Researcher: The target is an archaeal single-stranded DNA binding protein with an Ssb-like OB fold domain.

Target sequence: MDEFTKVKDLNQGSKRVTVLAKVLNVGEAKDIQTRYGEQKKVTEAVLGDETGKVTMSLWNEQVSQVENGDSIIVENGYVSFVRGHMRLNVGKYGAIKKADTAVESVNESVDMSEKEYQPDEVDRRPRRSFNNNRNFRSRF

Starting minibinder: GPRERYDLDVYYDPEKYDITELQVMLWLMELGGILLEEIDGIFTYVYPAVDDKGKKIMRLLIITPDGEEVKKHIDKYKKEDMGDKVELRFYKV

Co-folded model of the target and the binder:
């Protein structure tokens, strides 16, 4: 029997995960033009289950596949890091589906996307010295 | 093969071209997603950075056992999506 990955268990190695979650908030979509004048849409949504919440990136048709309050299944999701923050994603090999089972409660006190990871935290190679500019954080 | 760190640095000039930091970040988010889905054992991390000469860049940090396959995806994405108004440097760290 296949199990859902709980939101609190997402980590930097998470790939091909299946997540059952409630959509808590969907941000405003932004339009971006590509090289050939085609527009892409991108936004973020906050998803949660009884263990925690995480921010998910949504692209193009995915933007219209989720609404606040939906219970969804993210199939073949993966984790990436953007400006130090964890993001859940669905790409070419994944899908967003409406769940038959409602997510009744969300633990909003655990936010997997809140921590800002520094680049050296994800670089698994040994480091022997500091570079003073290495941990520079961009704000705004 | 062993997992190695590579950096992909994107050089762009918003004063010369209509290409913003957000656009470049979103390009690298998309490319990173392609890499994560196509190549096992890979990690990606997109962030604004400064190169060794003090130039502002957008960086895709890539940890991968297969730098050659990553290079193929980068070259394709550059040609098809980013075009010739940005310059890329891809190197092993």
């Amino acid at each position: 029997m296949d199990e859902f990955t709980k939101v609190k268990d997402l980590n930097q190695g998470s790939k091909r995960v299946t997540v059952l979650a409630k959509v808590l908030n969907v941000g405003e979509a932004k339009d971006i033009q590509t090289r050939y004048g085609e527009q892409k849409k991108v936004t973020e949504a906050v998803l949660g289950d009884e263990t925690g919440k995480v921010t998910m990136s949504l692209w193009n048709e995915q933007v219209s596949q989720v609404e606040n309050g939906d219970s969804i299944i993210v199939e073949n999701g993966y984790v990436s890091f953007v400006r130090g923050h964890m993001r859940l994603n669905v790409g070419k090999y994944g899908a967003i589906k409406k769940a038959d089972t409602a997510v009744e409660s969300v633990n909003e006190s655990v936010d997997m996307s809140e921590k800002e990871y520094q680049p050296d935290e994800v670089d698994r190679r040994p480091r022997r010295s500091f570079n003073n500019n290495r941990n520079f954080r961009s704000r705004f | 093969g062993p997992r190695e760190r590579y950096d992909l640095d994107v050089y762009y000039d918003p004063e010369k071209y209509d290409i913003t930091e957000l656009q470049v970040m979103l390009w690298l988010m998309e490319l990173g997603g392609i890499l994560l889905e196509e190549i096992d054992g890979i990690f990606t991390y997109v962030y604004p950075a400064v190169d060794d000469k003090g130039k502002k860049i957008m960086r895709l940090l890539i940890i991968t056992p297969d730098g050659e396959e990553v290079k193929k995806h980068i070259d394709k994405y550059k040609k098809e999506d980013m075009g010739d108004k940005v310059e890329l440097r891809f190197y092993k760290v």

All structures and binding effects here come from computational prediction, not laboratory measurement.

What happens when the binder takes Trp27His, Glu30Tyr, Tyr45Phe and Asp81Glu?

Modeller: Trp27, in the first helix, has no steady partner. Glu30 and Asp81 form salt bridges with target Lys40. Tyr45, on the second strand, lies among target Phe81, Gly84, Tyr117 to Pro119 and Val122, also making backbone hydrogen bonds there. The set is predicted to stabilize the complex and becomes the reference. His27 engages target Ile32 and the Gln33 backbone, Tyr30 covers Lys40 and Trp59, and Glu81 retains the bridge while adding Thr34 and Arg35. Phe45 keeps the packing without those hydrogen bonds. Broader contact probably helps, though no substitution earns individual credit.

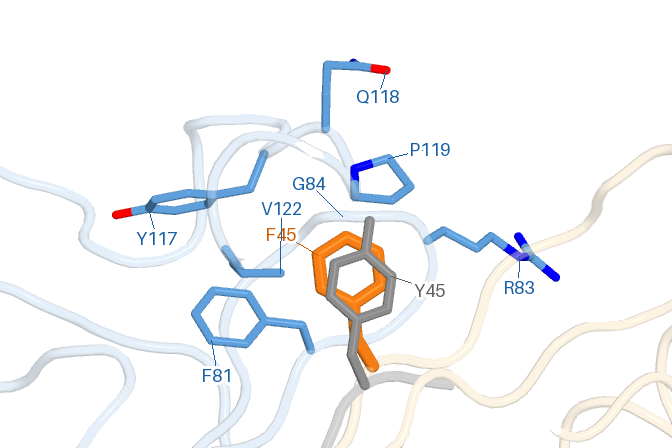
Tyr45Phe among target Phe81, Tyr117, Pro119 and Val122, with the old side chain gray, the new one orange and target residues blue. Here and below, any dashes link polar atoms that lie close in one sampled model; the discussion ignores those that don't recur across predictions.

Researcher: Binder Arg5, on the first strand, pairs with target Asp123. What about Arg5Lys?

Modeller: Computed binding drops sharply, and no reliable pose emerges. Lysine keeps the charge, so arginine's reach or flat guanidinium group may be what matters.

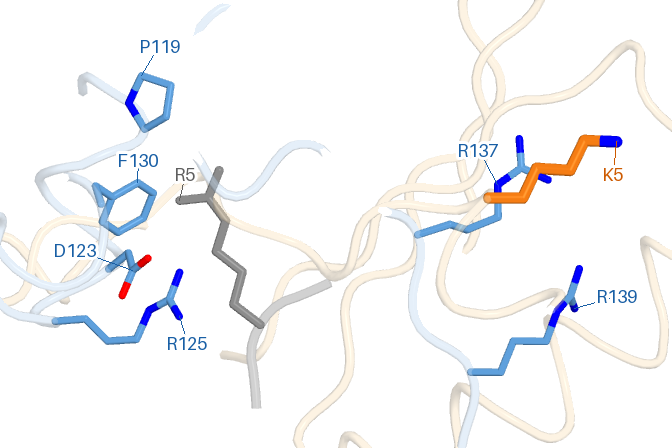
Arg5Lys, overlaid on the earlier pose, near target Pro119, Asp123 and Arg125.

Researcher: How about Leu26Tyr, Glu37Gln, Glu80Asp and Leu88Glu?

Modeller: In the first helix, Leu26 rests against target Ile32 and Val42, while Glu37 hydrogen-bonds to the backbone of target Lys92 and Tyr93. Glu80 grazes target Arg35 and Tyr36, and Leu88 has no partner. This candidate ranks far lower, with its placement uncertain. Crowding at 26 or lost charge at 37 could contribute.

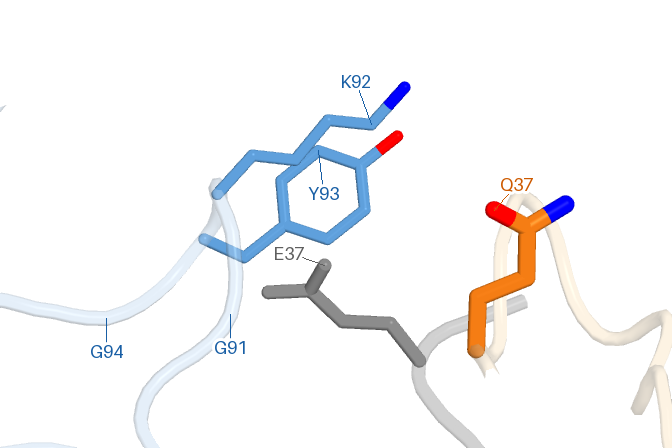
Glu37Gln, superimposed on the earlier pose, beside target Gly91, Lys92 and Tyr93.

Researcher: And Leu26Asn, Glu38Leu, Leu61Arg and Lys71His?

Modeller: Besides Leu26's hydrophobic contacts, this involves Glu38, which bonds to target Lys92 and Tyr93, and third-strand Leu61, which meets target Pro119. Lys71 is unengaged. The result is expected to be a much weaker binder. Asn26 retains only Ile32, Leu38 and His71 hold nothing, and Arg61 just brushes Pro119 and Asp120. Losing both nonpolar packing and polar bonds is a plausible cause.

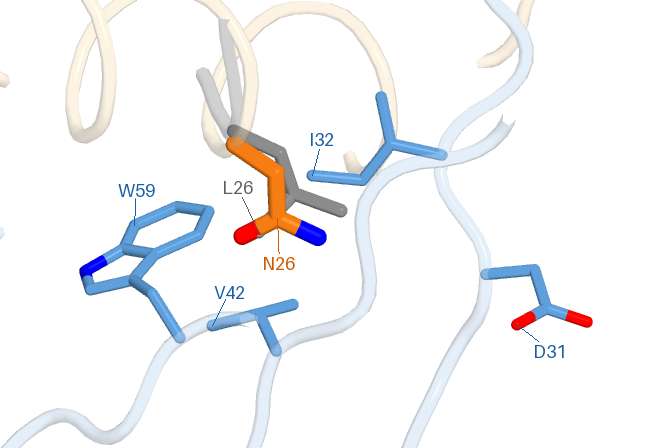
Leu26Asn near target Ile32, Val42 and Trp59.

Researcher: What do His27Ser, Asp40Gln and Arg89Tyr do?

Modeller: His27 holds target Ile32 and Gln33, the loop residue Asp40 bridges to target Arg16, and Arg89 has no steady contact. Computed binding goes down. Ser27 loses its partners, and neutral Gln40 hardly reaches Arg16. Tyr89 finds target Arg139 and the second helix meets Phe140, but that probably flexible tail seems to offer too little compensation.

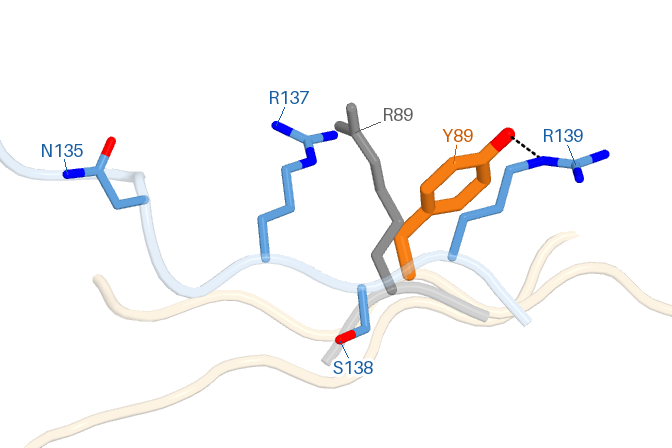
Arg89Tyr beside target Arg137, Ser138 and Arg139.

Researcher: Binder Met82, in the second helix, only skims target Arg35. What does Met82Lys do?

Modeller: It is predicted to destabilize the complex severely. The pose shifts, Lys82 finds no partner, and binder Lys79 and Glu81 lose their backbone bonds to Arg35. A positive charge may be unwelcome by this basic loop, or methionine may support the helix's position.

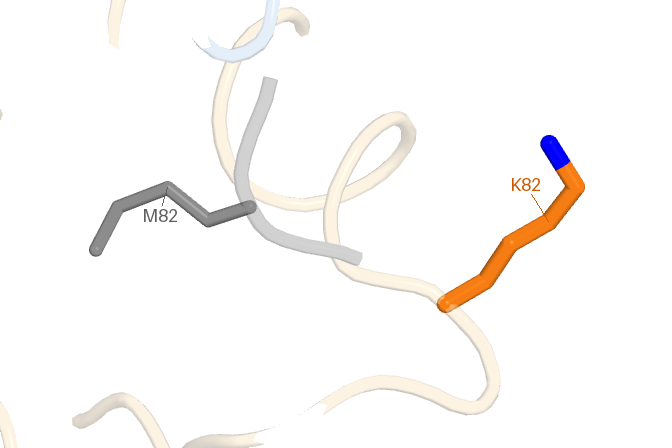
Met82Lys, with the old binder overlaid on the new pose and no target residue close enough to draw.

Researcher: Lys71 sits in the same helix without a steady target contact. What about Lys71Trp?

Modeller: That is computed to be strongly unfavorable. Trp71 does lie against Arg137 and Phe140 in the target's tail, so the contacts leave the drop unexplained.

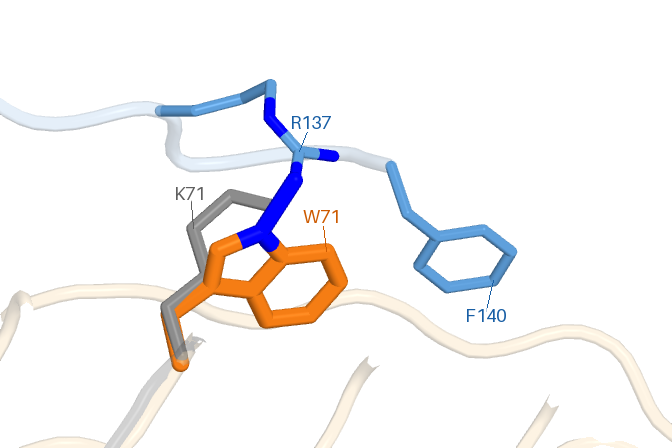
Lys71Trp next to target Arg137 and Phe140.

Researcher: How do Asp52Glu, Lys79Glu and Glu81Asn fare?

Modeller: Asp52 is an unengaged loop residue. Lys79 and Glu81 both bond to target Arg35 through their backbones, and Glu81 also bridges to target Lys40. The candidate ranks lower. Glu52 remains free, and Glu79 gains a salt bridge with Arg35 and a hydrogen bond to Tyr36, but Asn81 gives up the Lys40 bridge. That pairing may be worth more than the new ones.

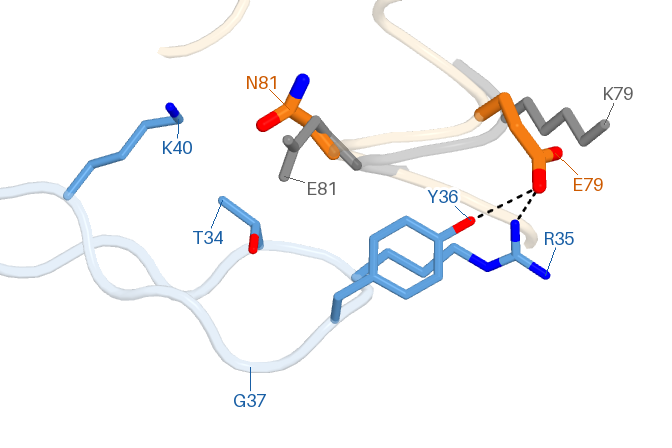
Glu81Asn and Lys79Glu near target Thr34, Arg35, Tyr36 and Lys40.

Researcher: What about Gln23Lys, Met25Ala and Phe43Tyr?

Modeller: In the first helix, Gln23 contacts target Ile32, and Met25 meets target Val82 and Arg83. On the second strand, Phe43 touches target Phe81 and Val122. A far weaker binder is expected, and no dependable pose appears. Alanine would remove packing and the others would add charge or polarity, but their effects cannot be separated.

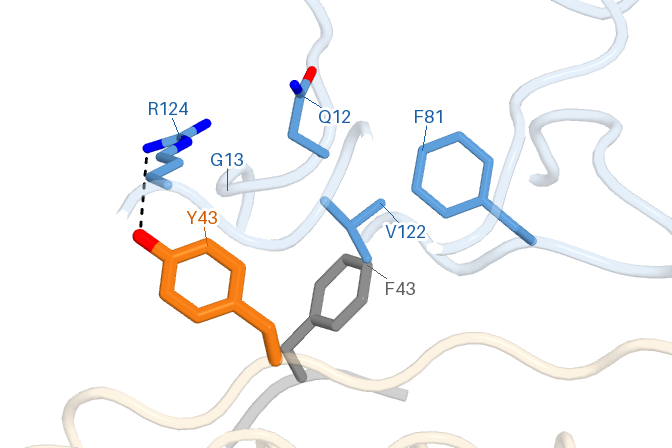
Phe43Tyr near target Gln12, Phe81 and Val122.

Researcher: And Arg3Leu, Phe43Ile and Tyr47Glu?

Modeller: Arg3, in a loop, has no partner, Phe43 has the contacts just described, and Tyr47 lies on target Pro119. Computed binding goes up, making this the new reference. Leu3 and binder Ile63 now lean on target Arg125, while Ile43 and Glu47 make only light contact. Binder Arg5 loses its Asp123 bridge, so that bond appears dispensable. A more negative binder may suit the nearby target arginines, though no substitution is isolated.

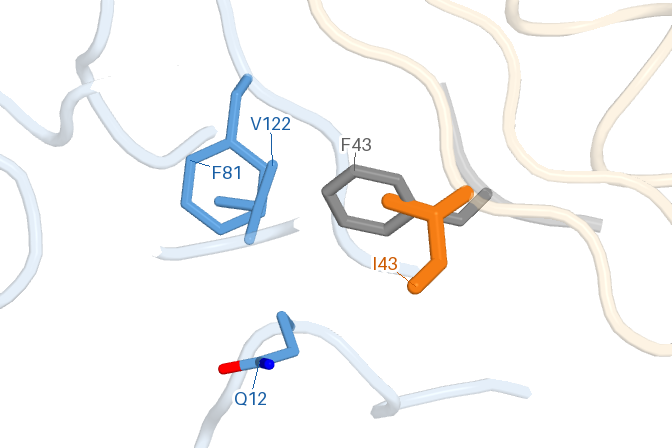
Phe43Ile near target Gln12, Phe81 and Val122.

Researcher: Binder Leu61 still touches target Pro119. What does Leu61Ala do?

Modeller: Computed binding is essentially unchanged, and the reference keeps leucine. Ala61 still reaches Pro119, with small gains and losses elsewhere, so a large side chain seems unnecessary here.

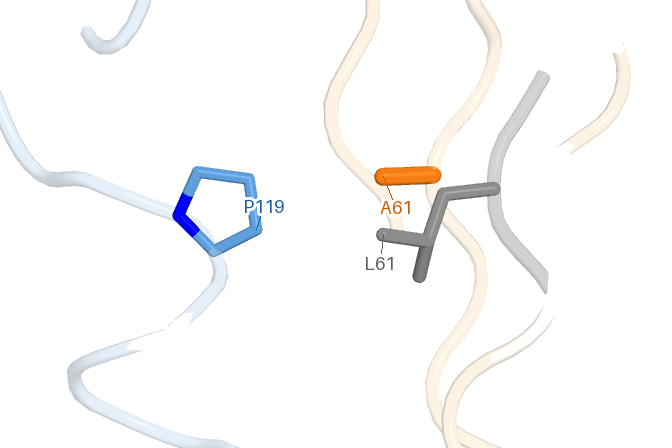
Leu61Ala beside target Pro119.

Researcher: What happens with Glu37Gln, Phe45Asp and Ile63Gln?

Modeller: Glu37 binds the target backbone from Gly91 to Tyr93, Phe45 fills the patch between target Phe81 and Pro119, and Ile63 meets target Asp123 and Arg125. Together the substitutions are predicted to destabilize the complex greatly, leaving no trustworthy pose. Aspartate in a ring's largely nonpolar site is a likely cost, although the others may contribute.

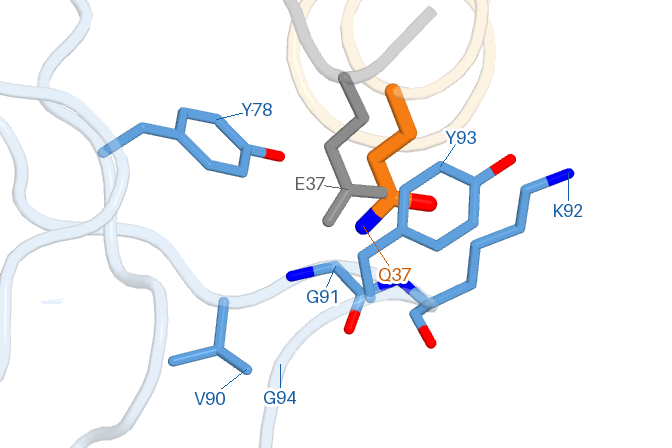
Glu37Gln, placed on the earlier pose, near target Tyr78, Gly91, Lys92 and Tyr93.

Researcher: Binder Arg5 now only brushes target Pro119, Asp123 and Arg125. How does Arg5Phe do?

Modeller: It ranks far lower. Phe5 lies along target Asp123 to Arg125, but binder Glu38 loses target Tyr93, and binder Thr44 loses its backbone bond with target Phe81. Since lysine also fares poorly, arginine may help position the binder in a way its direct contacts do not reveal.

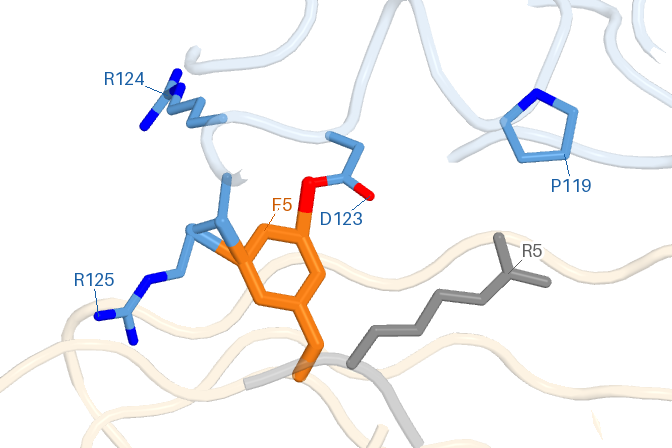
Arg5Phe near target Pro119, Asp123, Arg124 and Arg125.

Researcher: Binder Leu36, in the first helix, rests on target Tyr78. What about Leu36His?

Modeller: This is computed to be favorable and becomes the reference. His36 stays on Tyr78, while binder Glu37 and Glu38 shed some packing. A polar ring may suit the tyrosine better, but the contacts do not clearly explain the gain.

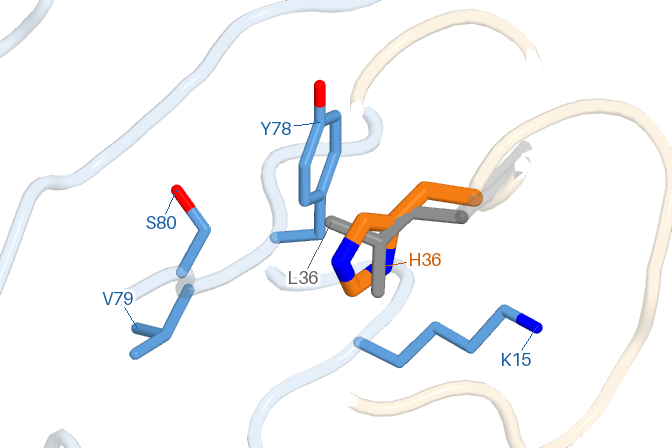
Leu36His near target Lys15, Tyr78 and Ser80.

Researcher: How about Tyr30Arg, Glu37Met, Val46Ile and Glu80Asp?

Modeller: Tyr30 covers target Lys40 and Trp59, Glu37 holds the Lys92 and Tyr93 backbone, Val46 pairs its backbone with target Phe81 and Arg83, and Glu80 skims the Arg35 loop. Computed binding falls steeply. Arg30 puts positive charge beside Lys40, Met37 retains only Lys92, and binder Gln23 loses its contacts. Ile46 keeps the pairing and adds Val82, while Asp80 stays peripheral. Repulsion and lost hydrogen bonds probably outweigh the gains.

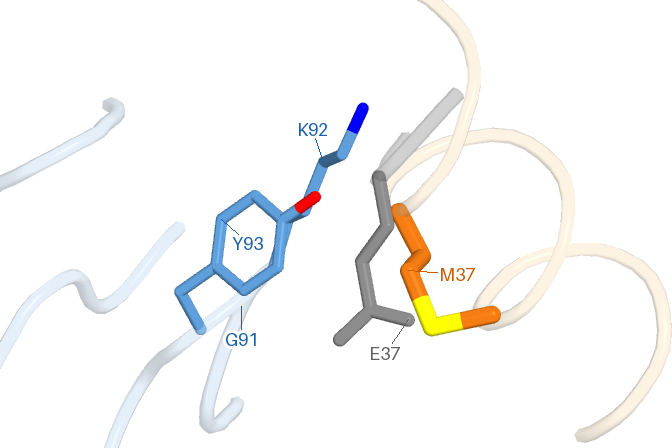
Glu37Met beside target Gly91, Lys92 and Tyr93.

Researcher: Binder Lys85 is a loop residue with no steady partner. What does Lys85Met do?

Modeller: It ranks about level, so the reference stays. Met85 grazes target Gln33 and Arg35, and binder His27 gains Thr34, apparently too little to matter.

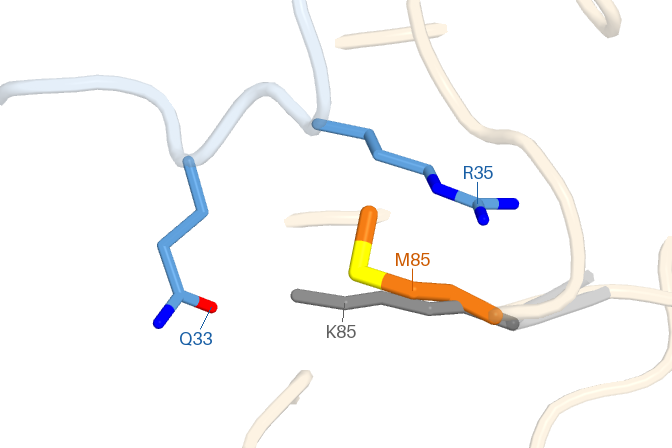
Lys85Met near target Gln33 and Arg35.

Researcher: Which design is best overall, and what does this target want?

Modeller: The Leu36His candidate, which also carries Arg3Leu, Trp27His, Glu30Tyr, Phe43Ile, Tyr45Phe, Tyr47Glu and Asp81Glu. It is expected to be a much stronger binder than the start, with a confidently modelled interface.

Final sequence: GPLERYDLDVYYDPEKYDITELQVMLHLMYLGGILHEEIDGIITFVEPAVDDKGKKIMRLLIITPDGEEVKKHIDKYKKEEMGDKVELRFYKV

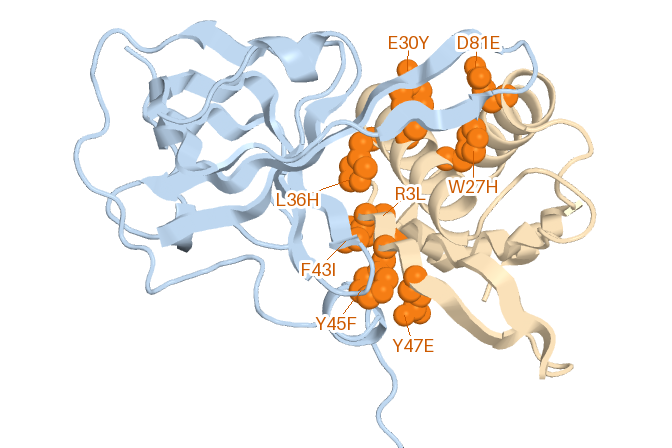
The whole final complex, with the target pale blue, the binder pale orange and side chains that differ from the start as orange spheres.

The predictions favor a binder whose first helix covers target Ile32, Val42, Trp59 and Val82 with nonpolar Met25, Leu26 and Met29, supported by Gln23, His27 and Tyr30, and places His36 on target Tyr78. Its second strand pairs backbones with target Phe81 and Arg83 and presents an aromatic ring at 45, with no hydroxyl needed. Acidic binder residues suit the edges: Glu37 and Glu38 at target Lys92 and Tyr93, Asp40 at Arg16, and Glu81 at Lys40. Most of these preferences come from grouped substitutions and remain tentative.

Single substitutions argue for histidine at 36 and for keeping binder Arg5, Lys71 and Met82 despite their sparse contacts, while 61 tolerates alanine and 85 methionine. The predictions discourage positive charge near target Lys40 or Arg35, polar replacements at binder positions 26 and 45, removing the acid at 37, and relying on contacts with the target's tail.